# Side-chain substitutions in a minibinder against NapF

## The starting interface

The starting design is an 81-residue minibinder whose three helices sit against the ferredoxin-type protein NapF from Pseudomonadota. All structures here are computed, and every effect on binding is a prediction drawn from them, not a measurement.

Target sequence: MFEAHDAKTNLNRRQLLRGKIRKQQPPMRPPWARDEDQFVKICSRCDDCIDACEDQLLFRGSGGFPEISFQSAGCDFCGDCLTACTIGALQAPVPAPSLAWPHRASIKPDCLSLNGIVCRSCGDACDTDAIRFRLETGGRATPLLDQELCNGCGECLAVCPTQSISLDIPEAD

Starting binder sequence: GRTPLERFLRWPPRAQFRIVFRLILQMEARMVREFRRFLVQQGLSPSEQNRYLFLFMEVLDPLARRMVRFFKRFFKRLERQ

Co-folded model of the target and the binder:
């Protein structure tokens, strides 16, 4: 049965159950944002980082604070938003891509390749080789994602035809 | 400020053809989504939809990868001129 499981419905039900047990993830902030508690205290909501992003990844979110979306492109870590943030809500003495944010990509079960339909777009978009494909019988290729190599840039989200890639903060041990 | 073309021309060659990569892959993604919409609109069962999508992707995915390779060589050739 190829009725798409409504991932939003399943996620909402699971989030409700988890709301009794664990905290929810904060909104995704521009790269190199301070920890969420400090970020909201320091950010003046001036929009300078939003205006500086040439790929237009940043937008004004809840409370007027900046958020990031990878719907149309990933982050190339140019640092223009960091430079524009003179108040210091974004801060990185050495702006390494691997330190830009804690979130990492993961591939959801409704991925075409995981369901026997050839697709390699996410691997083609990945610059860190975090996404590779294992060839299997019948010409299928199974995506393998190494979160240690992933820097969270979001390019794979921008090219996924079924929106089957999420960005989440890996759970601590 | 600078126009989109002027900004693009300032970028190193690797960044320039990364834009083309993204455009090709996003075109592929859009074609997949539109084809799925068409199959749903025809009233096909989920099983029938998956069958047609499988055949569609067997053509589309290799074609998109060939386009990416072509433009990678094309931009490298222009860079050397």

On binder helix 2, R22 pairs with target D55 and E155, L25 lies against target S121, A125 and V159, and A29 and V32 meet target P161. Binder Q26, E28 and R33 add hydrogen bonds. Helix 3 follows the target from I117 to D124, while R7 on helix 1 forms a salt bridge with target E54. Each mutant is made from, and compared with, the best design so far, called the incumbent.

## The P161 patch and the periphery

If the binder undergoes P to V at position 46, its complex is predicted to form about as readily as before. Neither side chain keeps a steady hold on the target from this helix 3 site. Binder R7 loses its salt bridge to target E54 and binder L53 leaves target I117, at no evident cost. The starting design remains the incumbent.

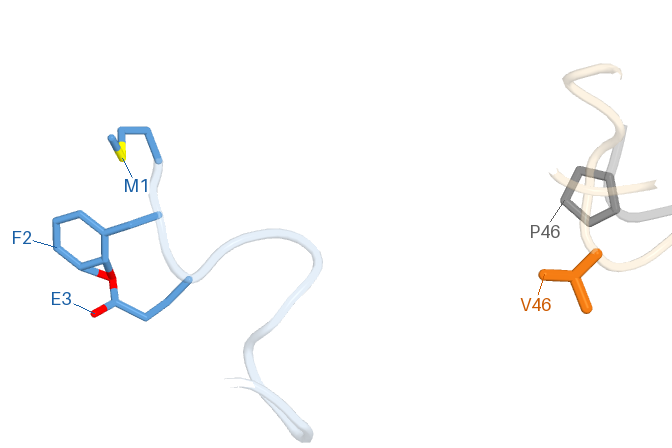
P to V at binder position 46, with the old side chain in gray, the new one in orange, and target M1, F2 and E3 in blue. Here and below, any dashes link polar atoms that lie close in one sampled model; the text goes by what most predictions agree on, which may be fewer bonds.

In models of the complex, the mutant with V to N at position 32 binds far less favorably than the incumbent and is dropped. The valine, on helix 2, rests against target P161. A polar amide probably suits that nonpolar ring poorly, but the mutant cannot be placed reliably on the target, so its contacts are unknown.

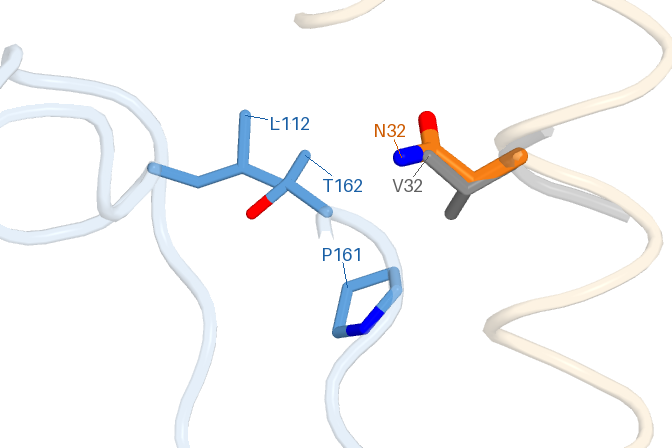
V to N at binder position 32, with the mutant laid onto the earlier pose beside target L112, P161 and T162.

With the incumbent as the baseline, L to R at position 5 leaves predicted affinity about level. This helix 1 position makes no lasting target contact with either residue. Binder R33 gains a hydrogen bond to the backbone of target C160 without apparent benefit, and the mutation is not kept.

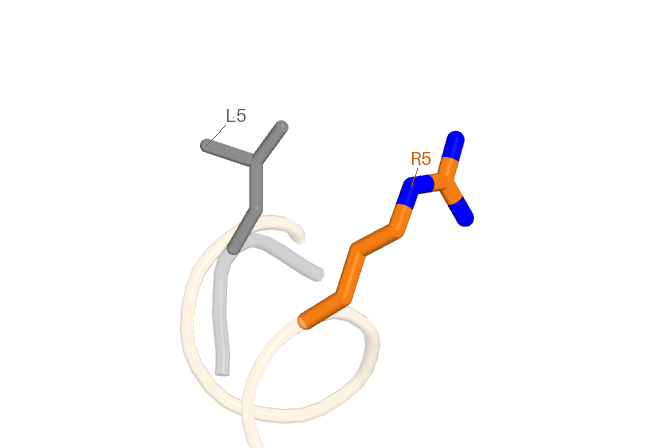
L to R at binder position 5, with no target residue near enough to draw.

## The acidic loops and the S121 helix

If W to R at position 11 is applied, binding is expected to go up. From its binder loop, the tryptophan only grazes target E54 and D55, whereas the arginine forms salt bridges with target D55 and D76. A flexible, positively charged side chain appears to match this acidic surface better than an aromatic ring. This mutant becomes the incumbent.

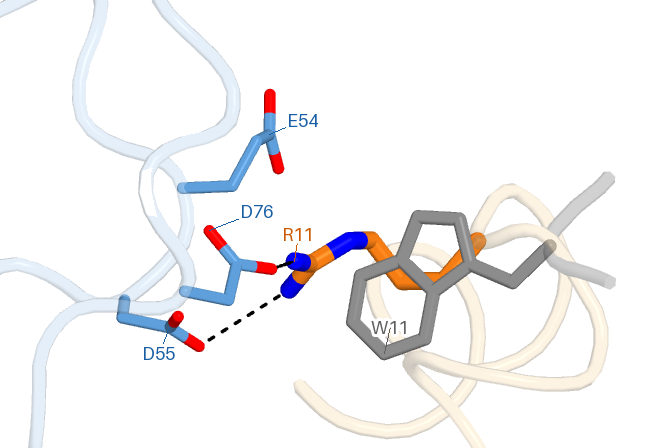
W to R at binder position 11, with target E54, D55 and D76.

The mutation L to H at position 25 renders the modeled binder less sticky toward the target. On helix 2, leucine fits against target S121, D124, A125 and V159. Histidine hydrogen-bonds to target S121 and D124 but gives up A125, while binder R22 and D61 lose target D55 and C119, respectively. The new polar bonds seem not to repay the lost nonpolar fit, and leucine stays.

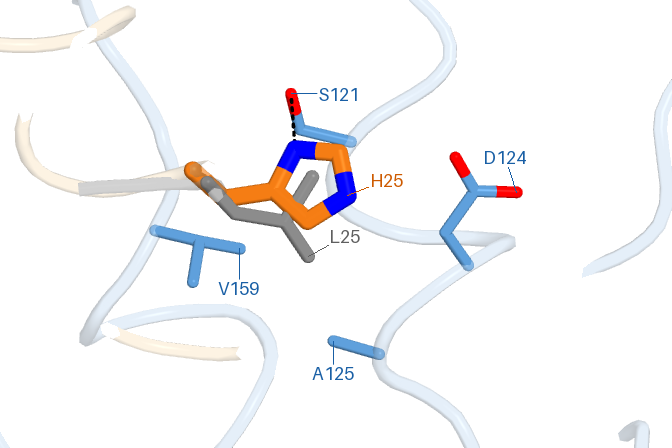
L to H at binder position 25, with target S121, D124, A125 and V159.

## The I117 patch

When L to K at position 53 is modeled, the complex is destabilized. The helix 3 leucine leans on target I117, which lysine scarcely reaches. Binder M57 gains contact with target V118, but binder R7, L25 and N50 lose their packing against target E54, S121 and I117, respectively. Poorer nonpolar cover of the isoleucine is a likely cause, and the mutation is set aside.

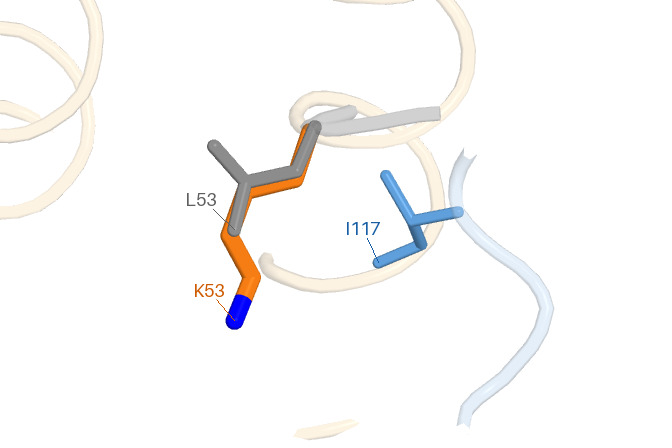
L to K at binder position 53, with target I117.

With F to K at position 54, the complex is predicted to form about as readily as the incumbent's. Both side chains lie against target I117, so the hydrocarbon stem of lysine may stand in for the ring. Lysine thus preserves a contact here that it largely loses one position earlier on helix 3. The incumbent is unchanged.

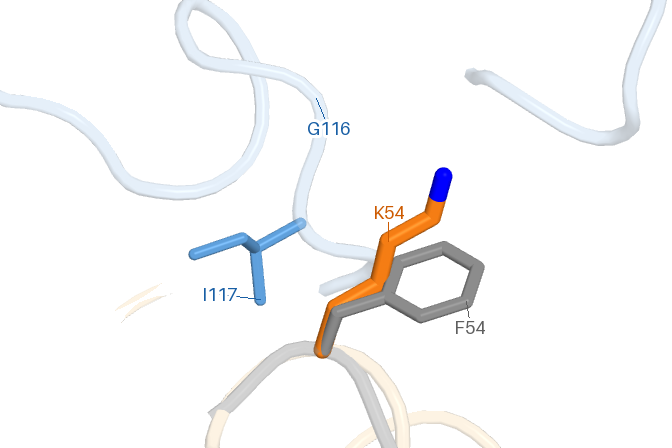
F to K at binder position 54, with target G116 and I117.

## The flanks of the binding face

The mutant with R to Q at position 37 binds about as favorably as the incumbent in the computed complex. Neither residue engages the target steadily from this part of helix 2. Binder R7 and R22 lose their respective contacts with target E54 and D55, with little apparent effect. The mutation is not carried forward.

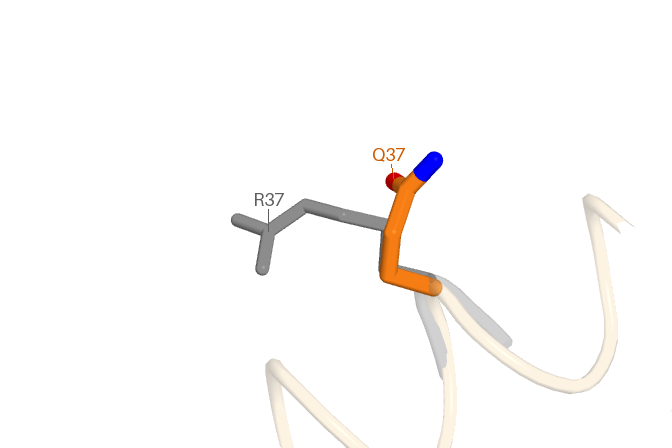
R to Q at binder position 37, with no target residue close enough to show.

Relative to the incumbent, R to V at position 11 sharply lowers predicted affinity. The salt bridges from this binder loop to target D55 and D76 disappear, and the short, neutral valine finds no steady partner. Since arginine also outperforms the bulky tryptophan, charge combined with reach probably matters more than size alone. Arginine is retained.

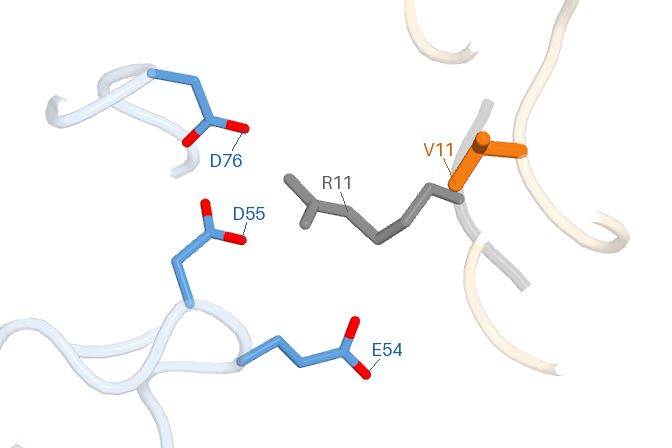
R to V at binder position 11, with target E54, D55 and D76.

If K to H at position 72 is introduced, binding is expected to go down. The helix 3 lysine only brushes target D124, histidine has no persistent contact, and binder L25 loses target A125. Weaker long-range attraction to the aspartate may contribute, but these small changes do not clearly explain the result. Lysine stays.

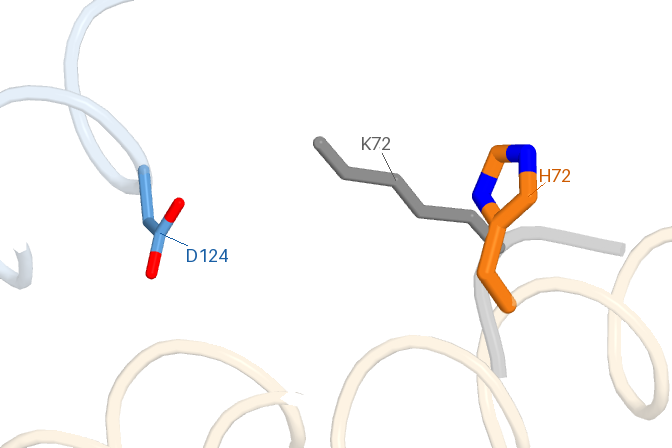
K to H at binder position 72, with target D124.

## The faces of helices 2 and 3

In the model, Q to R at position 26 makes the binder much less sticky toward the target. From helix 2, glutamine hydrogen-bonds to the backbone of target S72 and A158 and touches V159. Arginine instead lies against target A73 and A158 and pairs with E155, which binder R22 relinquishes. Binder E28 and D61 also lose target S121 and C119, respectively. The longer side chain seems to trade well-fitted backbone bonds for a partner its neighbor already had, and it is rejected.

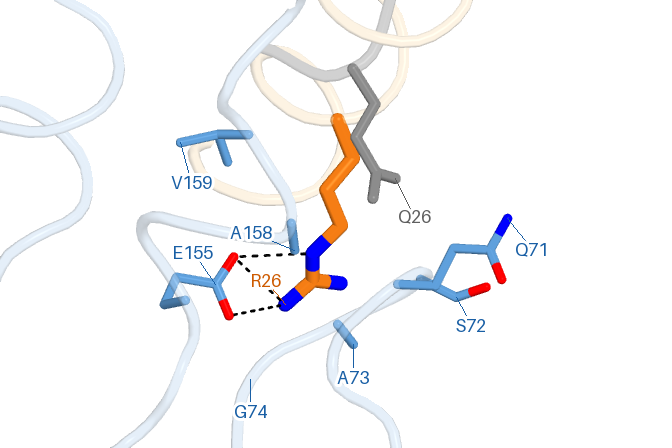
Q to R at binder position 26, with target residues including S72, A73, E155 and A158.

Modeling E to R at position 28 strongly destabilizes the complex. Arginine keeps the hydrogen bond from helix 2 to target S121 and adds a salt bridge to target D124. Binder M57 gains target V118, but binder D61 now sits near the like-charged target D124, and binder R7, L25 and D61 each lose some packing. The disturbance to surrounding residues plausibly outweighs the added charge pair, and glutamate is kept.

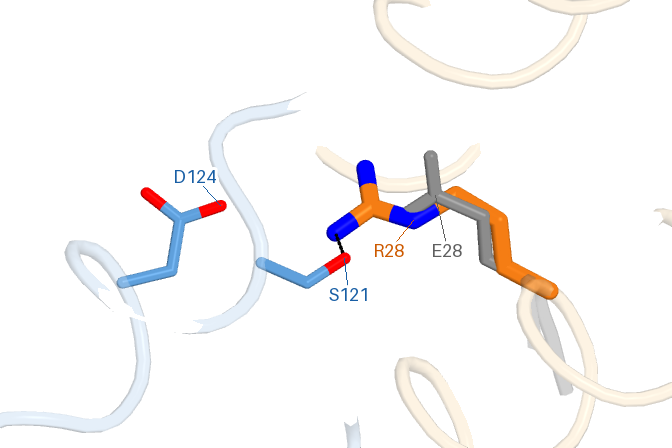
E to R at binder position 28, with target S121 and D124.

If the binder takes N to R at position 50, its complex is predicted to form about as readily as before. The helix 3 asparagine touches target I117, whereas arginine hydrogen-bonds to the backbone of target N115. The exchange appears roughly even, so the incumbent stands.

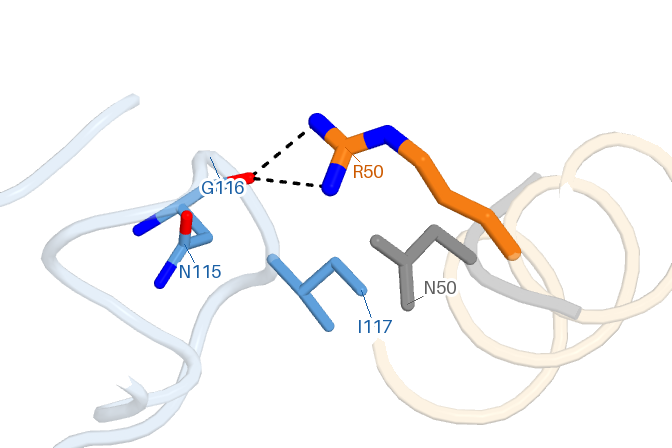
N to R at binder position 50, with target N115, G116 and I117.

In the computed complex, the mutant with A to K at position 29 binds far less favorably than the incumbent. Alanine tucks against target P161 from helix 2. Lysine spreads over target V159, C160 and P161 and bonds to the backbone of A158. Binder R22 and R65 also gain contacts, while binder L25 loses target S121. These contacts alone do not explain the drop, though confining a long, charged side chain in a site suited to a methyl group may be costly. Alanine remains.

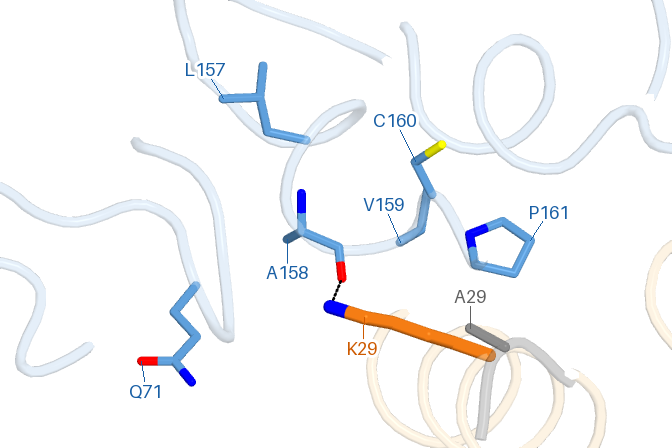
A to K at binder position 29, with target residues including A158, V159, C160 and P161.

Against the incumbent, R to K at position 22 lowers predicted affinity. The helix 2 arginine bridges target D55 and E155 and rests on A73, whereas lysine pairs with target D127 and E155. Binder R11, R18 and Q26 lose their respective contacts with target D55, D76 and A158. Because charge is conserved, the reach and shape of arginine's guanidinium group probably help organize this network. The mutation is not adopted.

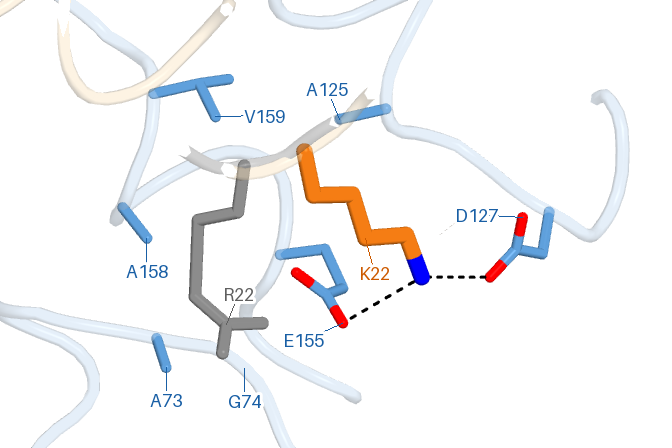
R to K at binder position 22, with target residues including A73, D127 and E155.

If D to L at position 61 is applied, binding is expected to fall steeply. The helix 3 aspartate nestles against target V118 and C119 and hydrogen-bonds to the backbone of R120. A leucine side chain cannot make that bond and holds no steady contact here. Binder E58 and R69 acquire target contacts while binder R7, L25 and E28 lose some, suggesting that the binder shifts once this polar anchor is gone. Aspartate is retained.

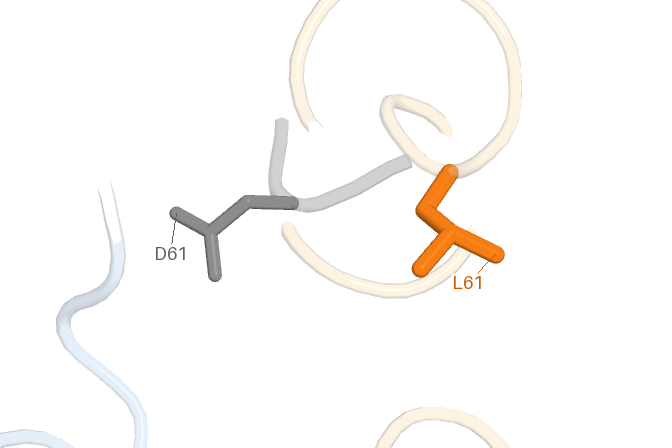
D to L at binder position 61, with the old binder laid onto the new pose and no target residue near enough to draw.

The mutation F to R at position 21 is predicted to make the binder stickier toward the target. The helix 2 phenylalanine has no steady partner, but arginine lies on target A125, hydrogen-bonds to the backbone of D124 and A125, and forms a salt bridge with D127. Binder D61 gains a salt bridge to target R120 and binder R65 settles against target D124. These gains apparently outweigh binder D61 nearing the like-charged target D124 and binder R22 losing target D55. This mutant becomes the incumbent.

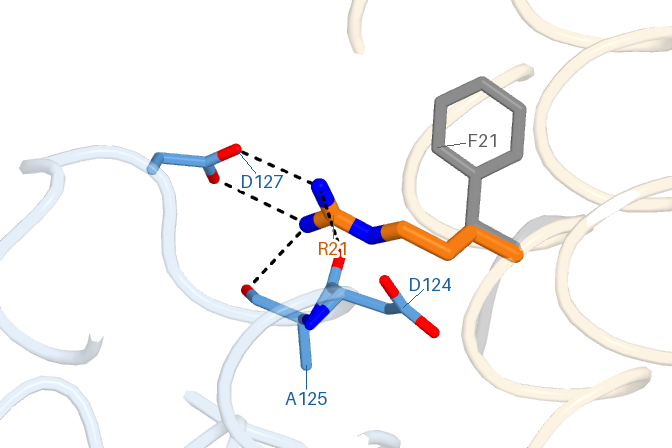
F to R at binder position 21, with target D124, A125 and D127.

## The whole interface

The best design in the series carries W to R at position 11 and F to R at position 21. It is predicted to bind far better than the starting design, and its interface is modeled with confidence.

Final binder sequence: GRTPLERFLRRPPRAQFRIVRRLILQMEARMVREFRRFLVQQGLSPSEQNRYLFLFMEVLDPLARRMVRFFKRFFKRLERQ

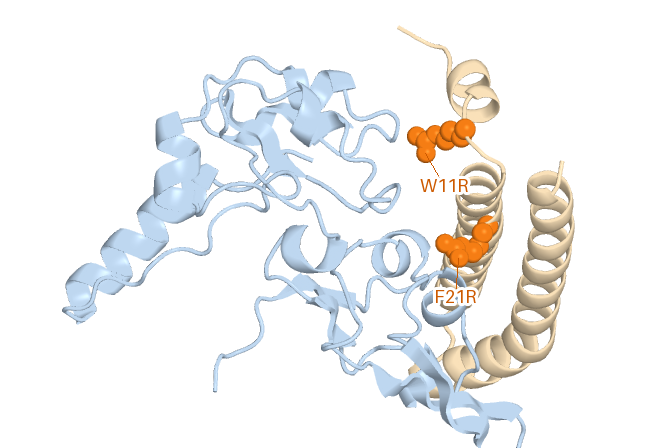
The final complex, with the target in pale blue, the binder in pale orange, and the side chains that differ from the start as orange spheres.

The predictions favor a closely fitted nonpolar center. Binder L25 suits the surface around target A125 and V159, the compact A29 and V32 suit target P161, and L53 suits target I117. Specific polar groups are favored alongside them: binder Q26 for the backbone of target S72 and A158, E28 for target S121, and D61 for the backbone of target R120. Around this center, the models prefer arginine at binder positions 11, 21 and 22, within reach of target D55, D76, D127 and E155, and lysine over histidine at position 72 for less clear reasons.

Positive charge is favored only where it fits. The predictions argue against arginine at binder positions 26 and 28, lysine at 29 and 53, polar replacements at 25 and 32, and leucine at 61, even where a mutation brings new contacts. The substitutions tried at binder positions 5, 37, 46, 50 and 54 are tolerated but offer no predicted gain.